# A nanobody against the helix and sheet of SRP9

The surface we are looking at belongs to the signal recognition particle 9 kDa protein, SRP9. The nanobody covered a target helix, where aromatic side chains alternated with polar ones, and reached onto the neighbouring strand.

Here is the target: MYIEDWDEFYDKSEQLYRTDPKRTRFSFKFRHVEGKVVLKVTNDTVNLKFQTDKENDFKRIDQINSLFFRLTTEQ

And here is the starting nanobody: EVQLVESGGGLVQTGDSLRLSCAASGSYSSLDIMAWFRQAPGKQRELVARVSALGETYYADFAKVRFTISRDTAKQTVYLQMSSLRPEDTAVYYCAVFFLLEHYWGQGTQVTVSS

Predicted starting complex, target first:
Amino acid sequence: MYIEDWDEFYDKSEQLYRTDPKRTRFSFKFRHVEGKVVLKVTNDTVNLKFQTDKENDFKRIDQINSLFFRLTTEQ
Amino acid sequence: EVQLVESGGGLVQTGDSLRLSCAASGSYSSLDIMAWFRQAPGKQRELVARVSALGETYYADFAKVRFTISRDTAKQTVYLQMSSLRPEDTAVYYCAVFFLLEHYWGQGTQVTVSS
Repeated sequence: MYIEDWDEFYDKSEQLYRTDPKRTRFSFKFRHVEGKVVLKVTNDTVNLKFQTDKENDFKRIDQINSLFFRLTTEQ
Repeated sequence: EVQLVESGGGLVQTGDSLRLSCAASGSYSSLDIMAWFRQAPGKQRELVARVSALGETYYADFAKVRFTISRDTAKQTVYLQMSSLRPEDTAVYYCAVFFLLEHYWGQGTQVTVSS
């Protein structure tokens, strides 16, 4: 499922991990022709996707990396 | 795969300063979060500080005043400058690298603070 709103993608990615932490994984894919990056969070049943352009991928990757840092280090 | 090697630990006295270093090697992303954790005997491992790829830092409350985290991207190295050390800072200090759901940990370096 492609989500067009970054805040929605961020929030749903957090929710997916909190619901299914053992199966949740992250990946990204470059679309070289378009200069885009696709971010994917999935547990094999739910598939969350967000497309960003290459200029903004650094900030968004840092934001989502900080999210998963917090989620994986909370007790 | 990333390998992390901590150094700079040792036995020091109350009030001393100490600088820990952690060198990363192997396949290493410049987009990661680098962090220091510590674990005292009988305690759970706890975050000391972290620094993002963009240079944003976060400190645990006990570390905010006395400890400083920094990174040298060219050397793939993260540092923890510790000052005004106290016996309660005695622990094994672990370097860690986080990229999304991938976590890498060092072997740890012992810091012992005597009264």

Nothing was measured at the bench: all structures and effects on binding were computed. Numbering runs sequentially along each chain, without an antibody scheme, and residues are the binder's unless I assign them to the target.

At the start, I33, A35, F37, L47, R50 and F98 surrounded target F69. CDR2 lay near target D62, while CDR3 reached the strand. Each mutant was made from the running best.

## 1. S52T and A53G

In the S52T, A53G mutant, predicted recognition of the target was better, and it became the running best. Both CDR2 positions only grazed target D62, before and after, although T52 now also brushed target S66. F37 gained packing on target T73, while A35 left target F69. These light contacts did not explain the gain.

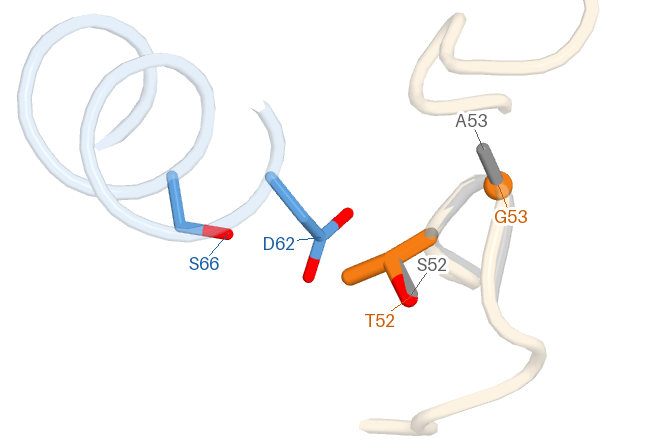
S52T and A53G beside target D62 and S66, with old side chains gray, new ones orange and target residues blue. Here and below, any dashes link polar atoms that lie close in one sampled model; a bond that most other predictions lack is treated as absent in the text.

## 2. G53A and H103N

With G53A and H103N, the nanobody was expected to bind less strongly. Position 53 still skimmed target D62. In CDR3, H103 had packed against target T72 and hydrogen-bonded to it, whereas asparagine found no steady partner. That loss was a plausible cause in this setting, though the mutations were not separated.

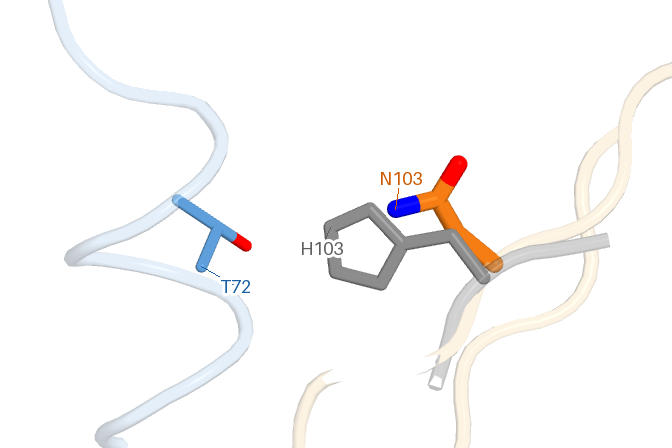
H103N beside target T72.

## 3. G53K and L101F

The G53K, L101F mutant was compared with the running best, and its predicted binding was judged far worse. G53 had lain near target D62, and L101 had nestled against target Y17, T24, R25 and F68. Either larger side chain might have crowded the interface, but the mutant could not be placed reliably.

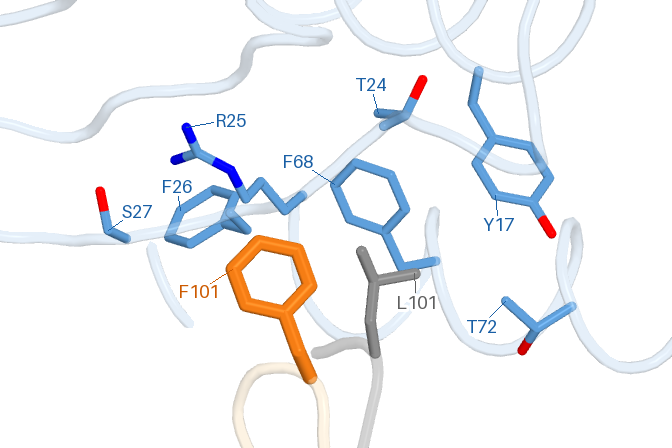
L101F laid onto the earlier design's pose, near target Y17, T24, R25 and F68.

## 4. I33N, G53A and F98H

Modelling I33N, G53A and F98H suggested poorer binding. I33 in CDR1 and F98 in CDR3 had both pressed on target F69, while G53 had hardly touched the target. Making that hydrophobic cover more polar may have hurt, although no dependable structure emerged to show it.

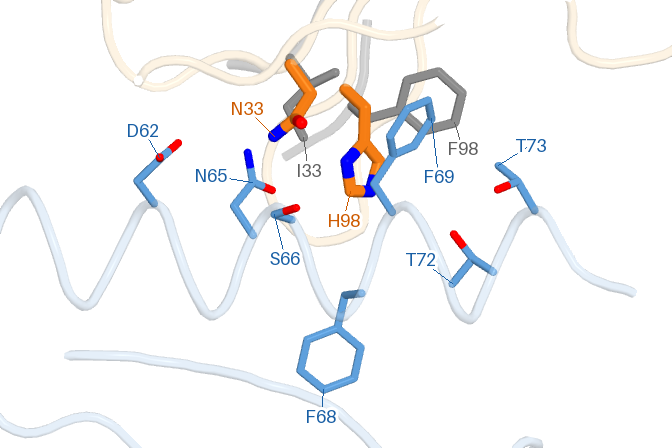
F98H and I33N near target N65, S66, F69 and T73.

## 5. R50T, L100I and L101M

Once R50T, L100I and L101M were made, recognition was predicted to deteriorate. R50 had rested on target F69, L100 on target F26, F28 and N65, and L101 on the patch around target Y17. The new arrangement was uncertain, so I cannot divide the blame.

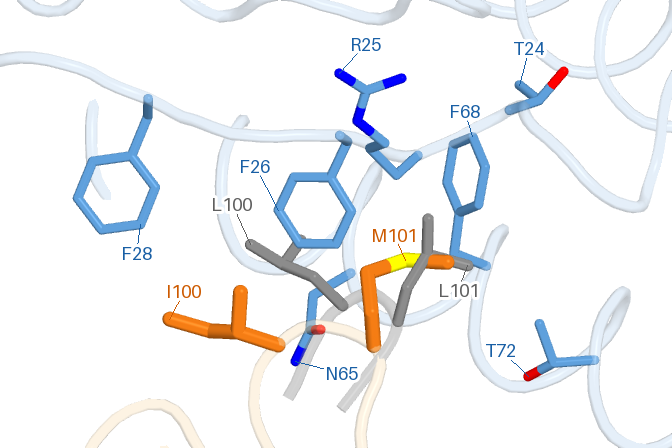
L101M and L100I near target T24, F26, F28 and F68.

## 6. F98T

In the F98T mutant, computed recognition was poorer. Phenylalanine had spanned target F69 and T73, but threonine reached only the former. L100 also lost packing on target N65, and L101 on target Y17. A ring at position 98 probably filled space and supported the rest of CDR3.

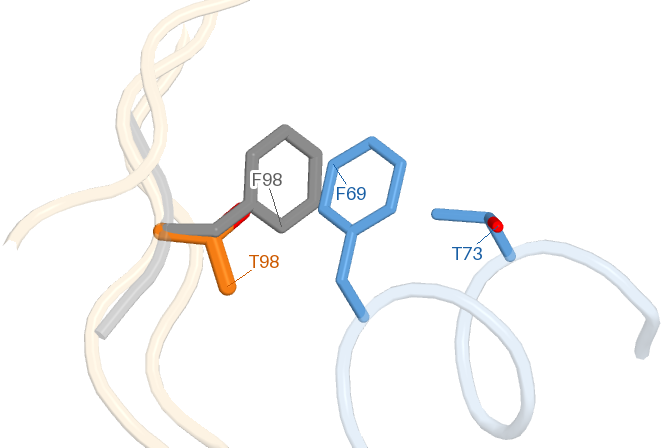
F98T beside target F69 and T73.

## 7. T52I and L100S

Given T52I and L100S, the nanobody was expected to bind far less strongly. Isoleucine removed a hydroxyl near target D62 and S66, and serine removed the hydrophobic bulk that had met target F26 and F28. Either could have mattered; the modelled complex was too uncertain to say.

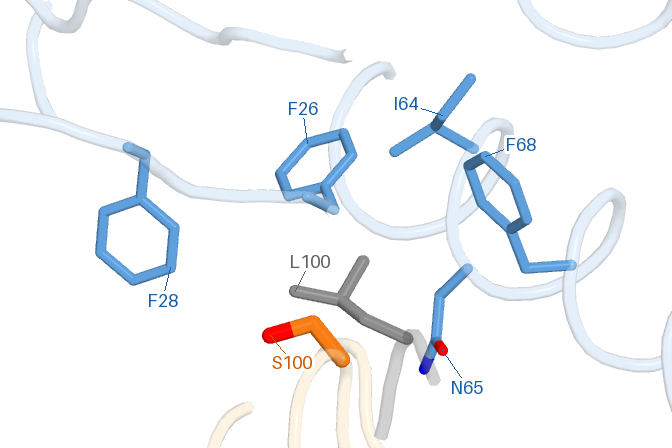
L100S laid onto the earlier design's pose, near target F26, F28 and N65.

## 8. I33N

I33N alone was set against the running best, and its modelled binding was worse. Isoleucine had packed on target N65, S66 and F69; asparagine kept only the last, and L100 also lost packing on target N65. Here the amide apparently gave up packing without earning a hydrogen bond.

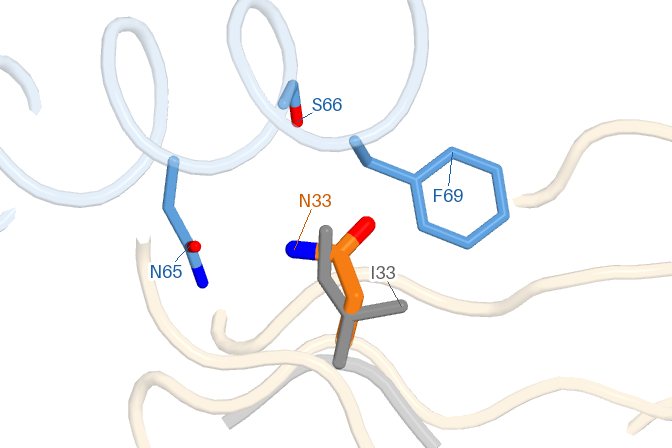
I33N beside target N65, S66 and F69.

## 9. G53Y

Calculations on G53Y suggested better binding, and the mutation was carried forward. Where glycine had merely brushed target D62, tyrosine packed on target F58 and hydrogen-bonded through its backbone to target D62. The L54 backbone bonded to that carboxylate too, and the acidic E56 no longer lay close to it. A better-seated CDR2 seemingly outweighed some packing lost by F37 and L100.

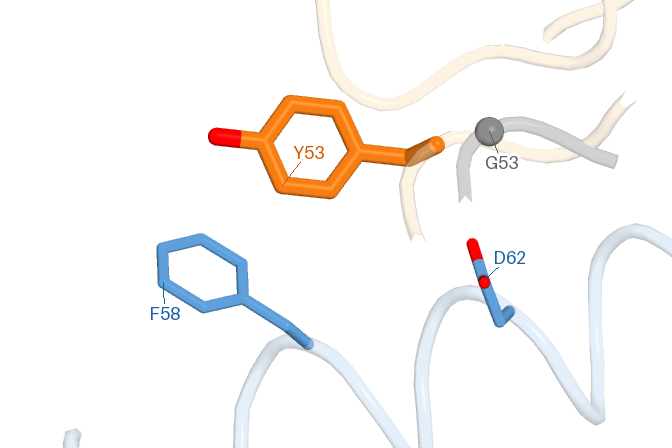
G53Y beside target F58 and D62.

## 10. L31F and I33N

With L31F and I33N in place, recognition was predicted to deteriorate sharply. F31 kept leucine's contacts with target F58, I61 and N65 and added target F28 and F30. N33, however, left target F69 and only skimmed target N65 and S66. Notice that extra contacts, including a hydrogen bond from R50 to target S66, did not ensure a better design.

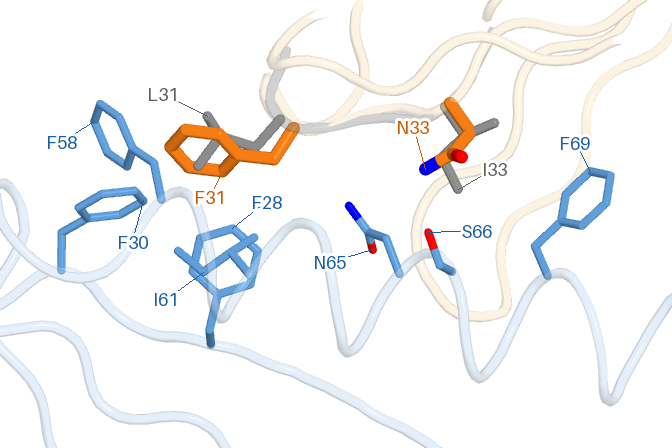
L31F and I33N among target F28, F30, F58, N65 and F69.

## 11. T52S

In the T52S mutant, predicted recognition was poorer. T52 had by now formed a hydrogen bond to target D62, which serine scarcely touched. The backbone bonds from Y53 and L54 to that aspartate vanished too, and E56 again lay near its like charge. Since both side chains carry a hydroxyl, threonine's methyl group probably helped to orient the loop.

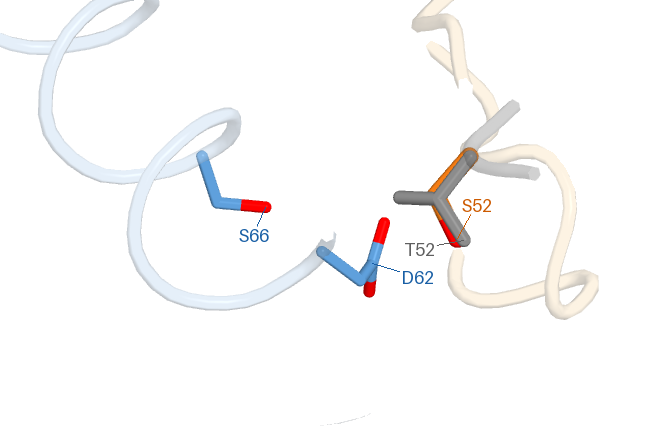
T52S beside target D62 and S66.

## 12. Y53A and H103F

Carrying Y53A and H103F, the nanobody was expected to bind more strongly, and it became the running best. A53 gave up tyrosine's packing on target F58 and its backbone bond to target D62. F103 traded histidine's hydrogen bond to target T72 for packing on target F69 and T73, while F98 shifted toward target F68 and T72. Fuller cover of this end of the helix may have repaid the losses, though neither mutation was tested alone.

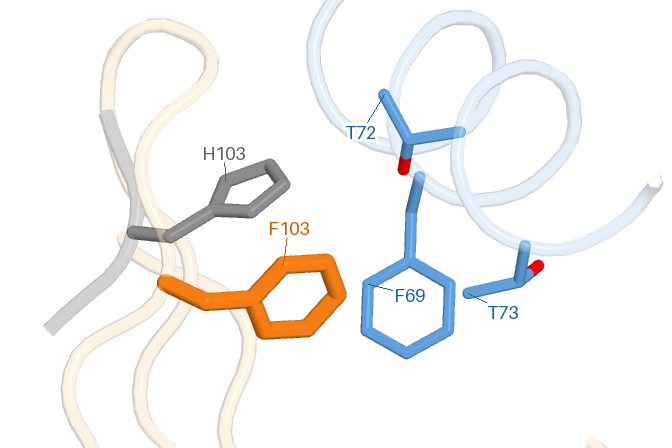
H103F beside target F69, T72 and T73.

## 13. I33N and F98H

The I33N, F98H mutant was weighed against the running best, and its computed binding was far worse. I33 had covered target N65, S66 and F69, and F98 target F68, F69 and T72. No trustworthy pose resulted, so lost hydrophobic packing in this background remained only a likely explanation.

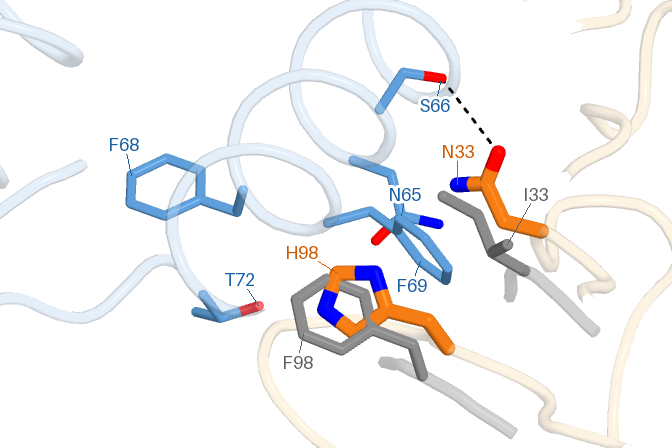
F98H and I33N near target N65, S66, F68 and F69.

## 14. R50L

Modelling R50L suggested much poorer binding. This CDR2 arginine had lain against target F69, and the mutant could not be positioned with confidence. Arginine offers an aromatic ring a long side chain with a flat, charged tip, which leucine presumably could not replace.

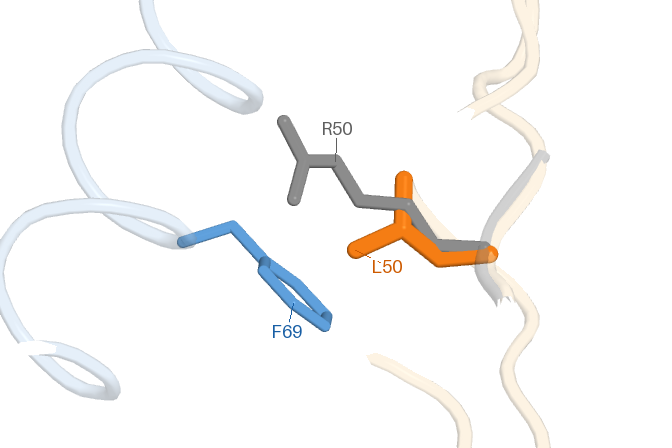
R50L laid onto the earlier design's pose, beside target F69.

## 15. D32Y, I33N and F98H

When D32Y, I33N and F98H were made together, recognition was predicted to improve, and all three were kept. Where I33 and F98 had offered only packing, N33 hydrogen-bonded to target D62 and H98 to the backbone of target N65, while both still met target F69. The binder's Y28 also settled on target F28.

Only D32Y distinguished this design from mutant 13, so it made the difference to that pair. Yet neither aspartate nor tyrosine at position 32 had a steady target contact. Its effect was presumably indirect, perhaps through the shape of CDR1.

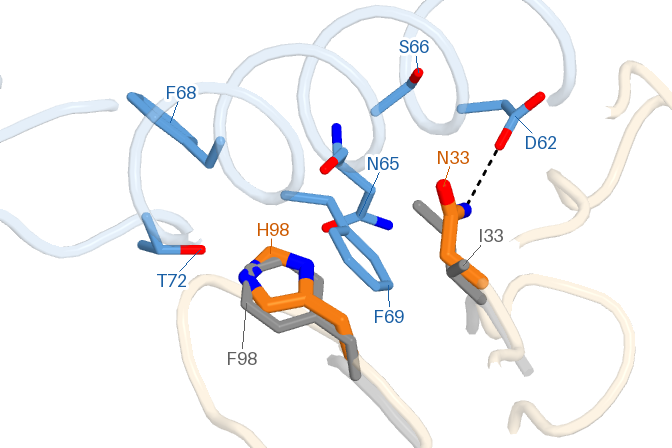
F98H and I33N near target D62, N65, F68 and F69.

## 16. L31A and H98F

In the L31A, H98F mutant, modelled recognition was poorer. L31 had packed against target F28, F58 and I61, whereas alanine only grazed target F58 and N65. F98 packed on target F68, F69 and T72 but lacked histidine's hydrogen bond. Either loss could have contributed.

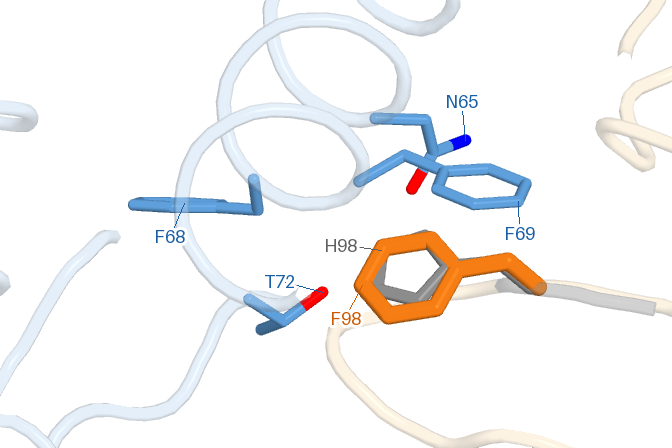
H98F beside target N65, F68, F69 and T72.

## 17. S30G and L100F

After S30G and L100F, the nanobody was expected to bind much less strongly. Position 30 stayed in faint contact with target F58. F100 still met target F26 and F28 and added target S27, but lost the backbone hydrogen bond to target N65. The ring may have displaced CDR3, or glycine may have loosened CDR1.

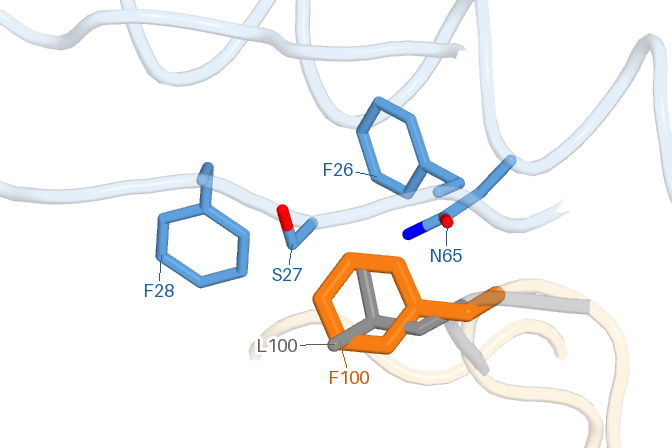
L100F beside target F26, S27, F28 and N65.

## 18. L101G

L101G was compared with the running best, and its predicted binding was judged far worse. Leucine had joined target Y17, T24, R25 and F68; glycine kept just a glancing contact with the last. Removing the side chain probably left this patch uncovered and made CDR3 more flexible.

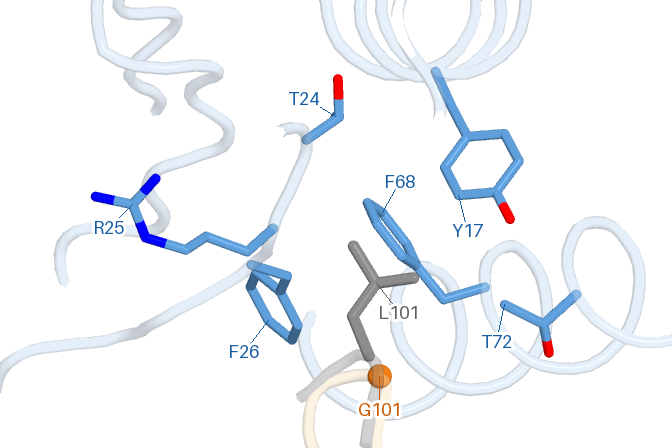
L101G near target Y17, T24, R25 and F68.

## 19. F103N

Calculations on F103N suggested better binding, and the mutation was kept. Phenylalanine had packed on target F69 and T72. Asparagine held the first contact and hydrogen-bonded to the threonine, a plausible source of the gain, while A96 joined the packing on target F69. Recall that N103 had found no partner in mutant 2, so its surroundings apparently mattered.

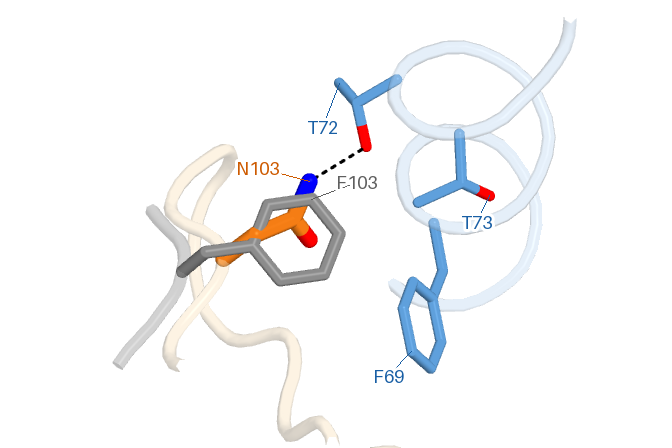
F103N beside target F69, T72 and T73.

## What this target wanted

Mutant 19 was the overall best, with predicted binding far better than at the start and a confidently modelled interface. It carried D32Y, I33N, S52T, F98H and H103N, with position 53 back at alanine.

Here is its sequence: EVQLVESGGGLVQTGDSLRLSCAASGSYSSLYNMAWFRQAPGKQRELVARVTALGETYYADFAKVRFTISRDTAKQTVYLQMSSLRPEDTAVYYCAVHFLLENYWGQGTQVTVSS

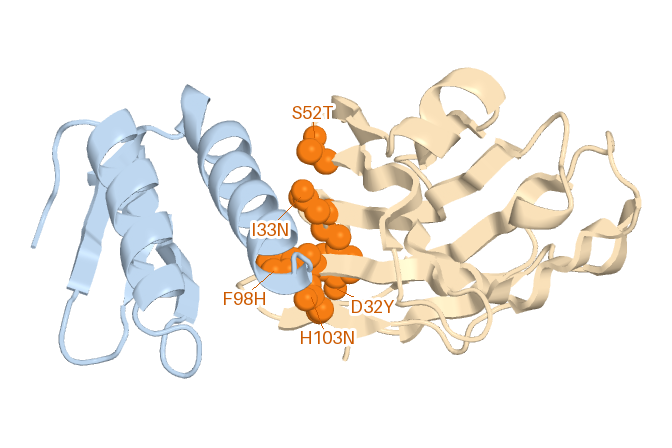
The whole final complex, with the target pale blue, the binder pale orange and side chains that differ from the start as orange spheres.

The predictions favored leucines on the target's hydrophobic patches: L31 against target F28, F58 and I61, L100 against target F26 and F28, and L101 between target Y17 and F68. Every mutant that replaced one fared worse, although only L101 was changed alone. They also favored enclosing target F69, with arginine at 50 and a ring at 98.

Around that core, they favored polar groups with partners: N33, T52 and the CDR2 backbone for target D62, and N103 for target T72. They argued against stripping the side chain from 101, putting leucine at 50, threonine at 98 or serine at 52, and introducing N33 and H98 without Y32, a residue that had no steady contact with the target itself.